# Mutating an antibody against glycine cleavage system protein H

Protein H is the small carrier that shuttles a reaction intermediate between the enzymes of the glycine cleavage system. Our target comes from Streptomycetaceae, and the binder is an antibody Fv.

Target sequence: MANIPTDRRYADTGEWARWESDGSVTVGFSAPLAKAEDSRDEMLVLVLPEVGRTVRAEEEVDGWESVLRAGQYHSPVGGQVTAVNQQVSEDPGYISFDPYEVWIFKIKPSSRTDFDDLQDAAAYTAYIAEPE

Starting antibody: VH: DVQLQESGPSLVKPSQTLSLTCSVTGDSITSYMWSWIRKFPGNRLEYMGYVSPRGRKFYNPSLKSRISITRDTSKNQYYLDLNSVTTEDTATYYCANGNLDYWGQGTLVTVSA VL: DIVLTQSPATLSVTPGNSVSLSCRASQSVYTSLHWYQQKSHESPRLLIKAASELASGIPSRFSGSGSGTDFTLSINSVETEDFGMYFCQQSLSNLLTFGGGTKLEIK

Backbone model:
């Protein structure tokens, strides 16, 4: 079982959100979302949101593709996108190997409530361990 | 059992466009990423780019202004176009799937006046 | 660009002996490093994926090790069909790159 950092919160869909000291929220992928199931199926495409876009909590932001699969990702909180990690769009394989150190985008949250509704590390650990 | 087969001209004149076809059998081309790779004289391999299942493209920056990778899902084929070739583009060209598990047999393309 | 440097460029071996081939990456590629064999007039053939996983149909005399920047392909008791070119390839970056190759030849 990969370690689930305790300094952030988690959406049911697998994105992590970390509340920063300046009041912004940093968003990335947890290991269950980021990891290739097959060593030949690493993430190769990740589409970042435009800076300035307003999103709602749980809104689908965009998608990712690997050699064999495609999926989506969502914003864990509502707000306005303030930064994107251009390095990760150029080389998304880093997400697969170091998901908790590789951020995707930053957001100025609309409210603290969206963040408080996310799962803490203990709840998320139990959530991903459930059969089915 | 995926199989790939390159086809196209073996000789291209400088300044023209090199155009190759990869015919894929054994699976639909919309199921995978598909790549082009070339091998120069002297055994140097160069990754050229891919097309993804959703149609997104990646091109090697050294080729970006000259390369186009496209596909025709009704024919289960994908294509390489390389514009403005020079003799330095002489190489064996391979099609392959995105993680390079399956390779075609390769086709030698000579660029010569 | 992630540069892969293979050494030696040529390795002469008597069949039955064991050899190791080196691949060094210019930056960490974690375990996203793969090994291919290419014999004369053939397409490359995957031997080892993800640094150490033996590919389907590959004899167990082949093995891979390493992570980060330093990787090794080992061939235990080289057979005559093993002679040819060996390439490492990284897939951490979307710009896939290959090493310059090691030629394995009969001594």
């Amino acid at each position: 079982m990969a370690n689930i950092p305790t300094d952030r919160r988690y959406a049911d869909t697998g994105e992590w959100a970390r509340w920063e000291s300046d009041g912004s929220v940093t968003v990335g992928f947890s290991a269950p979302l980021a990891k290739a199931e097959d060593s030949r199926d690493e993430m190769l495409v990740l589409v970042l949101p435009e800076v300035g876009r307003t999103v709602r909590a749980e809104e689908e932001v965009d998608g990712w593709e690997s050699v064999l699969r495609a999926g989506q990702y969502h914003s864990p909180v509502g707000g306005q996108v303030t930064a994107v990690n251009q390095q990760v769009s150029e080389d998304p394989g880093y997400i697969s190997f170091d998901p908790y150190e590789v951020w995707i985008f930053k957001i100025k949250p609309s409210s603290r409530t969206d963040f408080d509704d996310l799962q803490d590390a203990a709840a998320y650990t139990a959530y991903i361990a459930e059969p089915e | 059992d995926v199989q790939l087969q390159e086809s196209g001209p073996s000789l291209v004149k400088p300044s023209q466009t090199l155009s190759l076809t990869c015919s894929v059998t054994g699976d639909s081309i919309t199921s995978y990423m598909w790549s082009w790779i070339r091998k120069f004289p002297g055994n140097r391999l160069e990754y050229m780019g891919y097309v993804s299942p959703r149609g997104r493209k990646f091109y090697n920056p050294s080729l970006k202004s000259r390369i186009s990778i496209t596909r025709d899902t009704s024919k289960n084929q994908y294509y390489l176009d390389l514009n403005s070739v020079t003799t330095e583009d002489t190489a064996t060209y391979y099609c392959a799937n995105g993680n390079l598990d399956y390779w075609g047999q390769g086709t030698l393309v000579t660029v010569s006046a | 660009d992630i540069v892969l440097t293979q050494s030696p460029a040529t390795l002469s071996v008597t069949p039955g002996n064991s050899v190791s081939l080196s691949c060094r990456a210019s930056q960490s590629v974690y375990t996203s490093l793969h090994w291919y064999q290419q014999k004369s007039h053939e397409s490359p053939r995957l031997l080892i994926k993800a640094a150490s996983e033996l590919a389907s149909g590959i004899p167990s005399r082949f093995s891979g090790s390493g992570s980060g920047t330093d990787f090794t392909l080992s061939i235990n008791s080289v057979e005559t069909e093993d002679f040819g070119m060996y390439f490492c390839q990284q897939s951490l970056s979307n710009l896939l790159t290959f090493g310059g190759g090691t030629k394995l030849e009969i001594k």

The site on the target mixes charged and greasy surfaces. Loops supply Arg40, Glu42, Val67 and Leu68, and strands supply Leu44, Val45 and Glu65. A helical region presents Tyr94 and Phe97, flanked by Asp91 and Asp98.

All structures and binding changes here are computed, and none has been checked by measurement. Each mutant is compared with its parent, the best design so far. Antibody residues are labelled heavy or light and numbered sequentially along each chain; residues without a chain label belong to the target.

## Heavy Y32L

Heavy Tyr32, in CDR-H1, rests against Leu68. Where leucine replaces it, predicted affinity is preserved.

The leucine only grazes Val67 and Leu68, which suggests that the aromatic ring contributes little. With nothing gained, the parent stays.

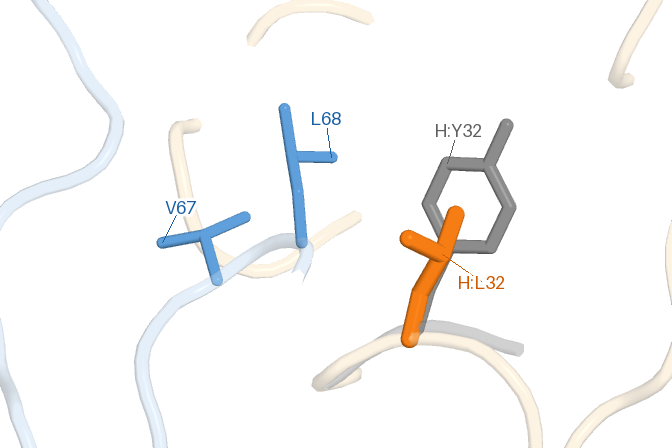
Heavy Y32L beside Val67 and Leu68, with the old side chain in gray, the new one in orange and target residues in blue. Here and below, any dashes link polar atoms that lie close in one sampled model; a bond that most other predictions lack is treated as absent in the text.

## Heavy Y50L/N99Y with light Y30I/S91H

Heavy Tyr50 hydrogen-bonds to the Leu44 backbone and touches Val45, while heavy Asn99 lies against Arg40 and Val67. Light Tyr30 covers Tyr94, Phe97 and Asp98, and light Ser91 bonds to Glu42. Per the model, replacing all four probably impairs recognition severely.

No reliable pose emerges, and the set is dropped. Lost hydrogen bonds or crowding by the two new rings could be responsible.

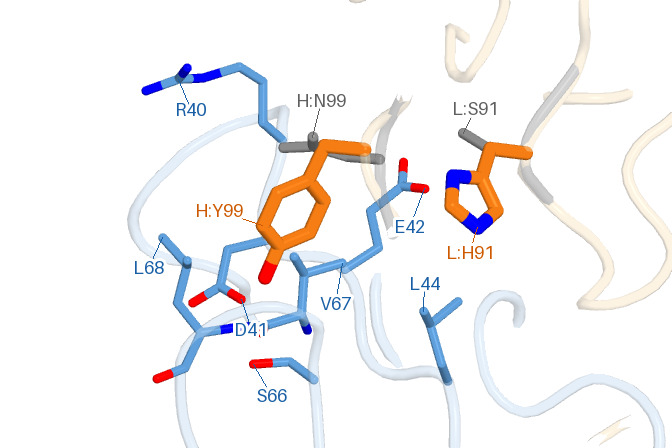
Heavy N99Y and light S91H laid onto the parent's pose, near Arg40, Glu42, Leu44 and Val67.

## Heavy Y50H with light L92F/S93N/N94E

Heavy Tyr50 and light Asn94 both hydrogen-bond to the Leu44 backbone. In CDR-L3, light Ser93 and the light Asn94 backbone bond to Asp91, while light Leu92 sits against Gly93, Tyr94 and Phe97. This combination is predicted to be highly unfavorable for binding.

The antibody cannot be placed with confidence, and the parent stands. A glutamate near Asp91 may be repelled, though no single mutation can be blamed.

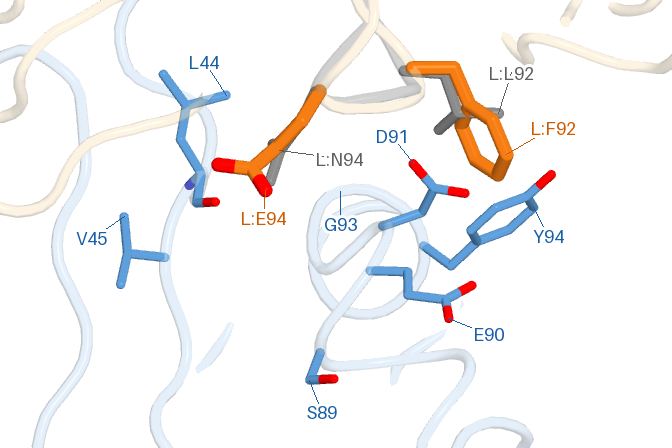
Light L92F and N94E superimposed on the parent's pose, with Leu44, Glu90, Asp91 and Tyr94.

## Heavy Y32E

Here heavy Tyr32, the neighbor of Leu68, becomes an acid. The Y32E variant is expected to bind the target worse.

Glutamate finds no lasting contact and is discarded. Since leucine is tolerated while hardly touching the target, the likely problem is putting a charge beside the nonpolar Val67 and Leu68.

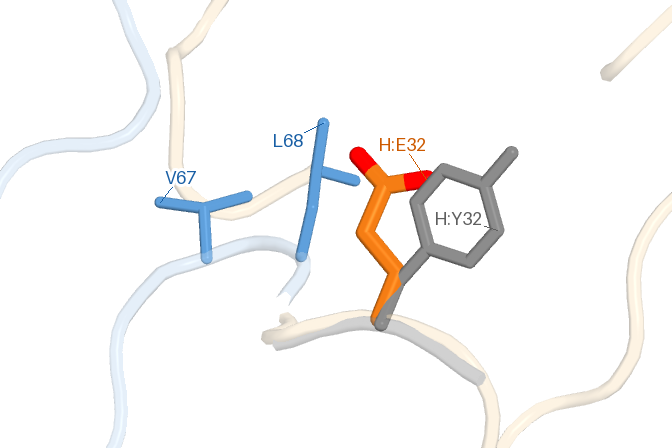
Heavy Y32E next to Val67 and Leu68.

## Heavy M33A

Heavy Met33 reaches from CDR-H1 to Leu44, and alanine cuts it back to a methyl group. The binder bearing M33A far outperforms its parent in the prediction.

Heavy Ala33 makes a backbone-to-backbone hydrogen bond with Val67. Heavy Tyr50 now leans on Leu44, and Arg40 gains a hydrogen bond from light His34 and contact with light Leu46, although light Leu92 leaves Gly93. Removing bulk seems to let the surfaces settle closer together. This mutant becomes the parent.

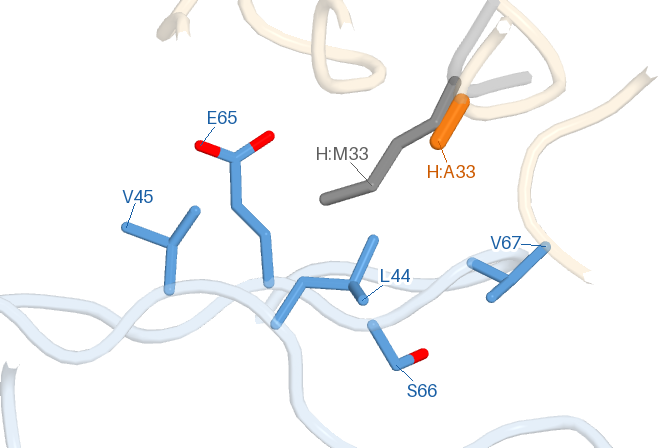
Heavy M33A with Leu44, Val45 and the stretch from Glu65 to Val67.

## Heavy S52T

Heavy Ser52, in CDR-H2, hydrogen-bonds to Glu65. If it becomes threonine, the antibody is predicted to bind less strongly.

Threonine keeps the bond and presses against Glu65, and heavy Asn99 gains a bond to the Arg40 backbone. However, heavy Arg56 loses Val47, and the bonds from light Ser32 to Glu42 and light Tyr36 to Arg40 disappear. The extra methyl may shift the fit across both chains, so serine stays.

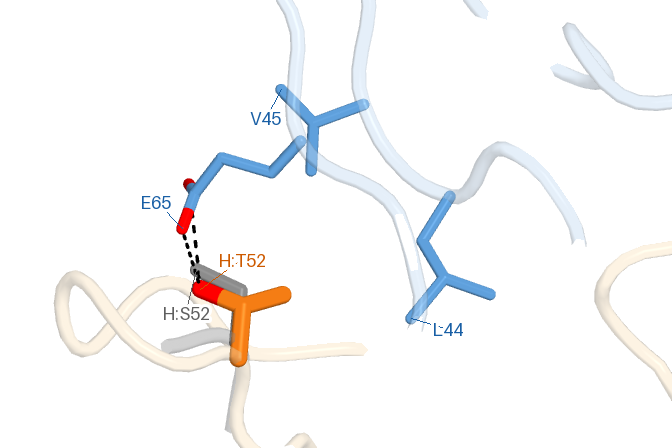
Heavy S52T alongside Glu65, Leu44 and Val45.

## Heavy P53I

Next door, heavy Pro53 only skims Glu65, Ser66 and Val67. With isoleucine in its place, modelled affinity climbs.

Heavy Ile53 nestles against Leu68 and Arg69, and its backbone bonds to Glu65. Heavy Arg54 gains bonds to the Trp64 and Gly71 backbones, and light Leu92 regains Gly93. Proline lacks an amide hydrogen and restricts the loop, so the benefit plausibly comes from both a freed backbone and added hydrophobic contact. P53I is carried forward.

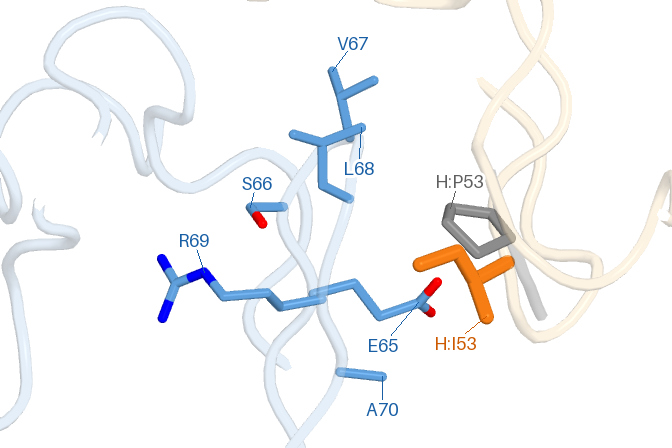
Heavy P53I beside the target segment from Glu65 to Ala70.

## Light Y30R

Light Tyr30, in CDR-L1, lies across Tyr94, Phe97 and Asp98. According to the model, arginine here probably leaves recognition intact.

It keeps both aromatic contacts and forms a salt bridge with Asp98, while light Leu92 loses Gly93. The new charge pair may only repay the cost of shedding water. The parent keeps its tyrosine.

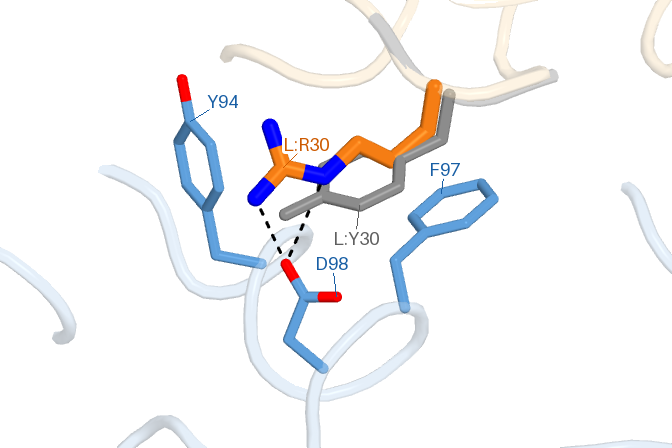
Light Y30R with Tyr94, Phe97 and Asp98.

## Heavy I53W/L100A with light T31L/K49D

Heavy Ile53 engages Glu65, Leu68 and Arg69, and the framework residue light Lys49 lies against Arg40. Heavy Leu100 and light Thr31 merely brush Arg40 and Phe97, respectively. Together, the mutations are computed to be strongly unfavorable.

Light Asp49 gains a salt bridge to Arg40, and heavy Trp53 spreads from Leu68 to Ala70, bonding to the Arg69 backbone. The other two new residues make no stable contact. Meanwhile, heavy Ala33 loses its bond to Val67, and heavy Arg54 its bonds to Trp64 and Gly71. The bulky tryptophan may displace these loops, but it is not tested alone. The set is rejected.

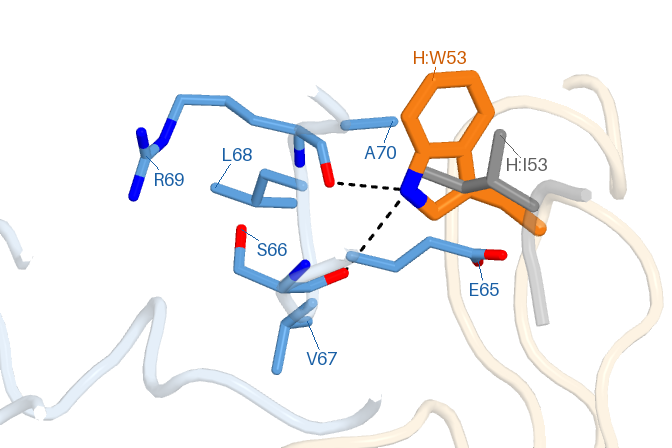
Heavy I53W near Glu65, Leu68, Arg69 and Ala70.

## Heavy R54N/L100V with light L92K/S93E

Heavy Arg54 bonds to Trp64, Glu65 and Gly71, while heavy Leu100 just reaches Arg40. Light Leu92 contacts Gly93, Tyr94 and Phe97, and light Ser93 bonds to Asp91. This variant is predicted to bind far worse.

Heavy Asn54 holds Glu65 but lacks the bonds to Trp64 and Gly71, and heavy Val100 has no steady partner. Light Lys92 retains the aromatic contacts. Light Glu93 bonds to Tyr94 but puts its negative charge beside Asp91, and light Gln27 and Tyr30 both lose Tyr94. Shorter reach and charge repulsion may both contribute, and none of the mutations is kept.

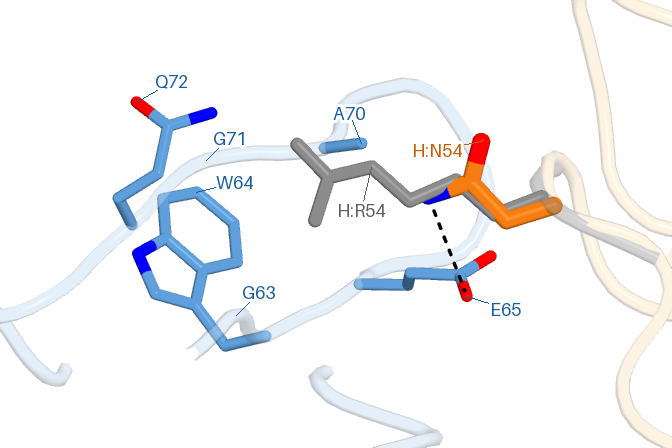
Heavy R54N among Trp64, Glu65, Ala70 and Gly71.

## Light L95I

Light Leu95, in CDR-L3, has no consistent contact with the target. The binder bearing isoleucine here performs like its parent in the calculation.

The new side chain scarcely reaches Asp91, so this conservative swap probably has little to act on. Leucine remains.

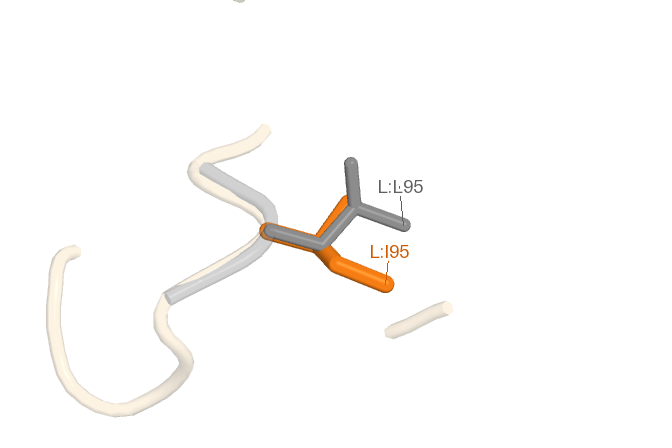
Light L95I, with no target residue near enough to draw.

## Heavy Y32I/R56Y/N99L with light S32A

In the current parent, heavy Tyr32 touches Leu68 and heavy Arg56 touches Val47. Heavy Asn99, in CDR-H3, contacts Arg40 and Val67, with a backbone bond to the former. Light Ser32 bonds to Glu42 and rests on Phe97. If all four are mutated, the antibody is expected to bind more strongly.

Heavy Ile32 keeps Leu68, heavy Tyr56 spans Val45 and Val47, and heavy Leu99 touches Leu68 as well as Arg40 and Val67. Light Ala32 keeps Phe97 but gives up Glu42. Some contacts with Arg40 and Ser39 also go, and light Lys49 sits close to the like-charged Arg40.

Broader coverage of nonpolar surface seems to outweigh these costs, though the credit belongs to the group. All four mutations enter the parent.

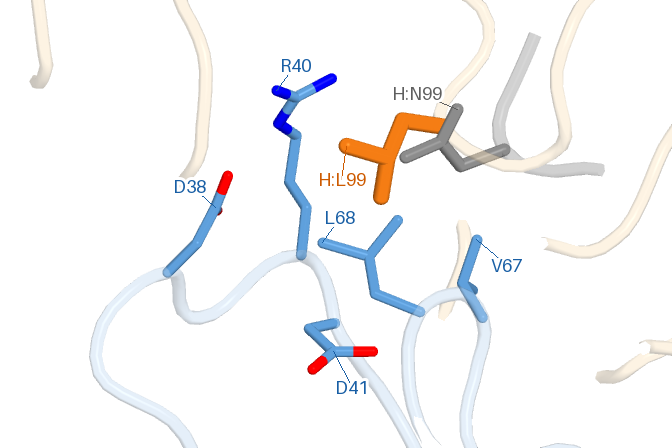
Heavy N99L with Arg40, Val67 and Leu68.

## Heavy I32Y with light Y30F/K49N/L95Y

Heavy Ile32 contacts Leu68, and light Tyr30 covers Tyr94 and Phe97 while hydrogen-bonding to Asp98. Light Lys49 adjoins Arg40, and light Leu95 now grazes Asp91. Where these mutations are made, predicted affinity slips.

Light Phe30 cannot bond to Asp98, but packing at all four positions is much the same. Light Asn49 even removes a like-charge pairing, and light Glu53 regains a bond to Ser39. The contacts do not clearly explain the decline. The parent is retained.

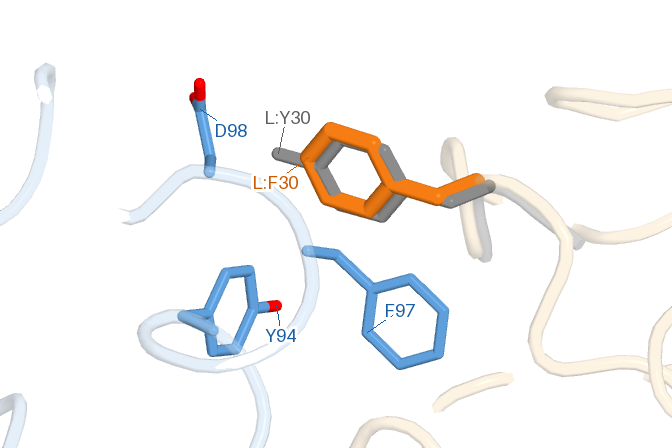
Light Y30F, one of this mutant's changes, beside Tyr94, Phe97 and Asp98.

## Light Y30F

Alone, this mutation removes just the hydroxyl through which light Tyr30 bonds to Asp98. Per the model, recognition is probably unaffected.

The ring still meets Tyr94, Phe97 and Asp98, so the hydrogen bond looks dispensable. The previous decline therefore probably involves the other mutations or their combination. The parent is unchanged.

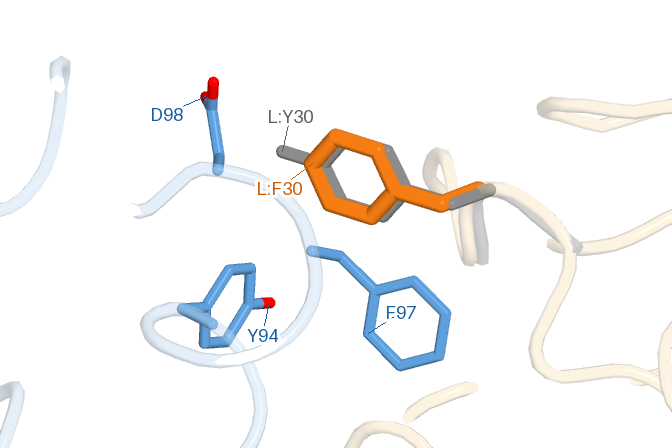
Light Y30F alone, facing Tyr94, Phe97 and Asp98.

## Light Q27V

Light Gln27, in CDR-L1, hydrogen-bonds to Tyr94. Swapping it for valine is predicted to be neutral for binding.

Valine makes no persistent contact, suggesting that the original bond is worth little, perhaps because water can replace it. Glutamine stays.

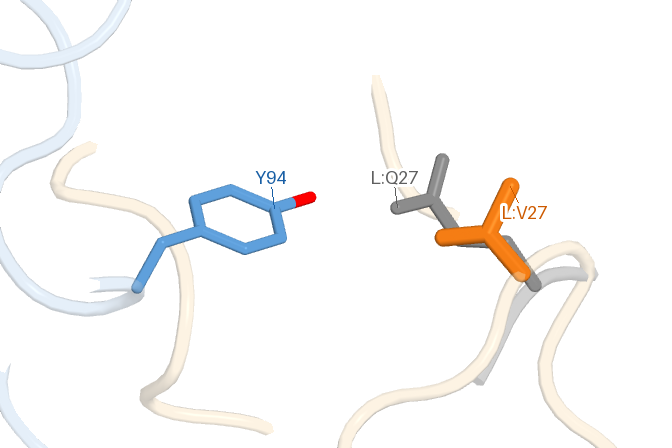
Light Q27V near Tyr94.

## Heavy I32L/A33R/R54Y with light A50L

Heavy Ile32 touches Leu68, heavy Ala33 pairs with the Val67 backbone, and heavy Arg54 bonds to Trp64, Glu65 and Gly71. Light Ala50 skims Ser39. The variant carrying all four mutations binds far worse in the model.

Heavy Leu32 takes over the Val67 bond, heavy Arg33 reaches Leu44 as methionine once did, and heavy Tyr54 holds only Ala70. Light Leu50 adds contacts with Ser39, Arg40 and Phe97. However, heavy Tyr50 loses its bond to Leu44, and heavy Ile53 loses its Glu65 bond and Leu68 contact. Renewed bulk at heavy position 33 and the loss of heavy Arg54 are plausible causes, and the set is dropped.

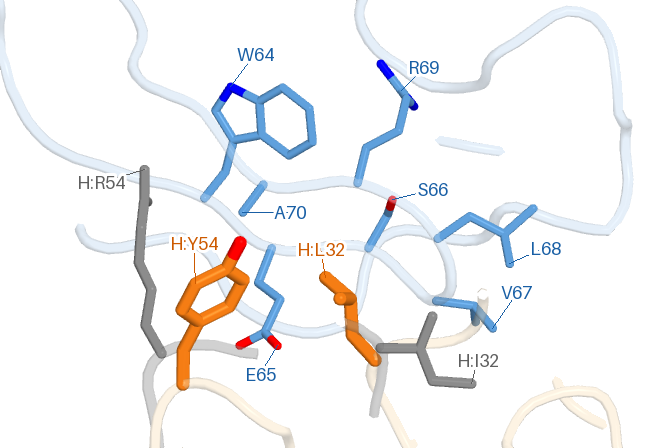
Heavy I32L and R54Y along the target segment from Trp64 to Ala70.

## The resulting antibody

The best design carries heavy Y32I/M33A/P53I/R56Y/N99L and light S32A, and is predicted to bind far better than the starting antibody.

Final sequence: VH: DVQLQESGPSLVKPSQTLSLTCSVTGDSITSIAWSWIRKFPGNRLEYMGYVSIRGYKFYNPSLKSRISITRDTSKNQYYLDLNSVTTEDTATYYCANGLLDYWGQGTLVTVSA VL: DIVLTQSPATLSVTPGNSVSLSCRASQSVYTALHWYQQKSHESPRLLIKAASELASGIPSRFSGSGSGTDFTLSINSVETEDFGMYFCQQSLSNLLTFGGGTKLEIK

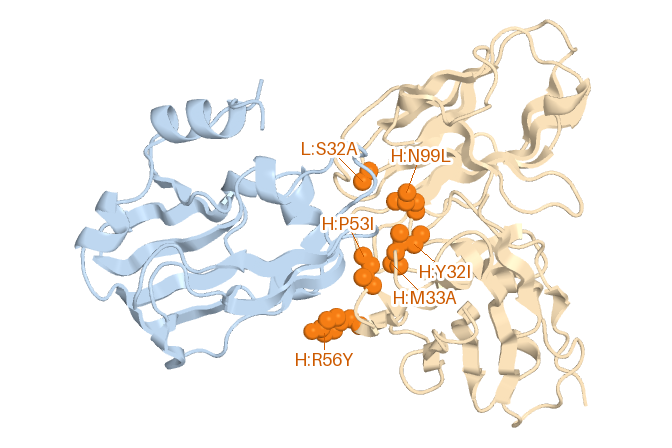
The final complex, with the target pale blue, the antibody pale orange and side chains that differ from the start as orange spheres.

## What this target wants

The predictions favor a heavy chain that fits closely against the target from Trp64 to Gly71. The clearest preferences are a small alanine at heavy 33, serine over threonine at heavy 52, and isoleucine over proline at heavy 53. Grouped mutations give less direct support for a long, hydrogen-bonding arginine at heavy 54, tyrosines at heavy 50 and 56 along the Leu44 strand, and leucine at heavy 99. Heavy 32 accepts aromatic or aliphatic side chains.

In the favored design, light Tyr30 and Leu92 cover Tyr94 and Phe97, light Ser91 bonds to Glu42, light Ser93 and Asn94 hold Asp91, and heavy Asp101 pairs with Arg40. Light positions 27, 30 and 95 tolerate the single substitutions tried.

The predictions argue against an acid beside Leu68 and, more tentatively, against an acid beside Asp91 or a very large ring at heavy 53. Above all, they disfavor bulk that adds side-chain contacts at the expense of hydrogen bonds to the target's backbone.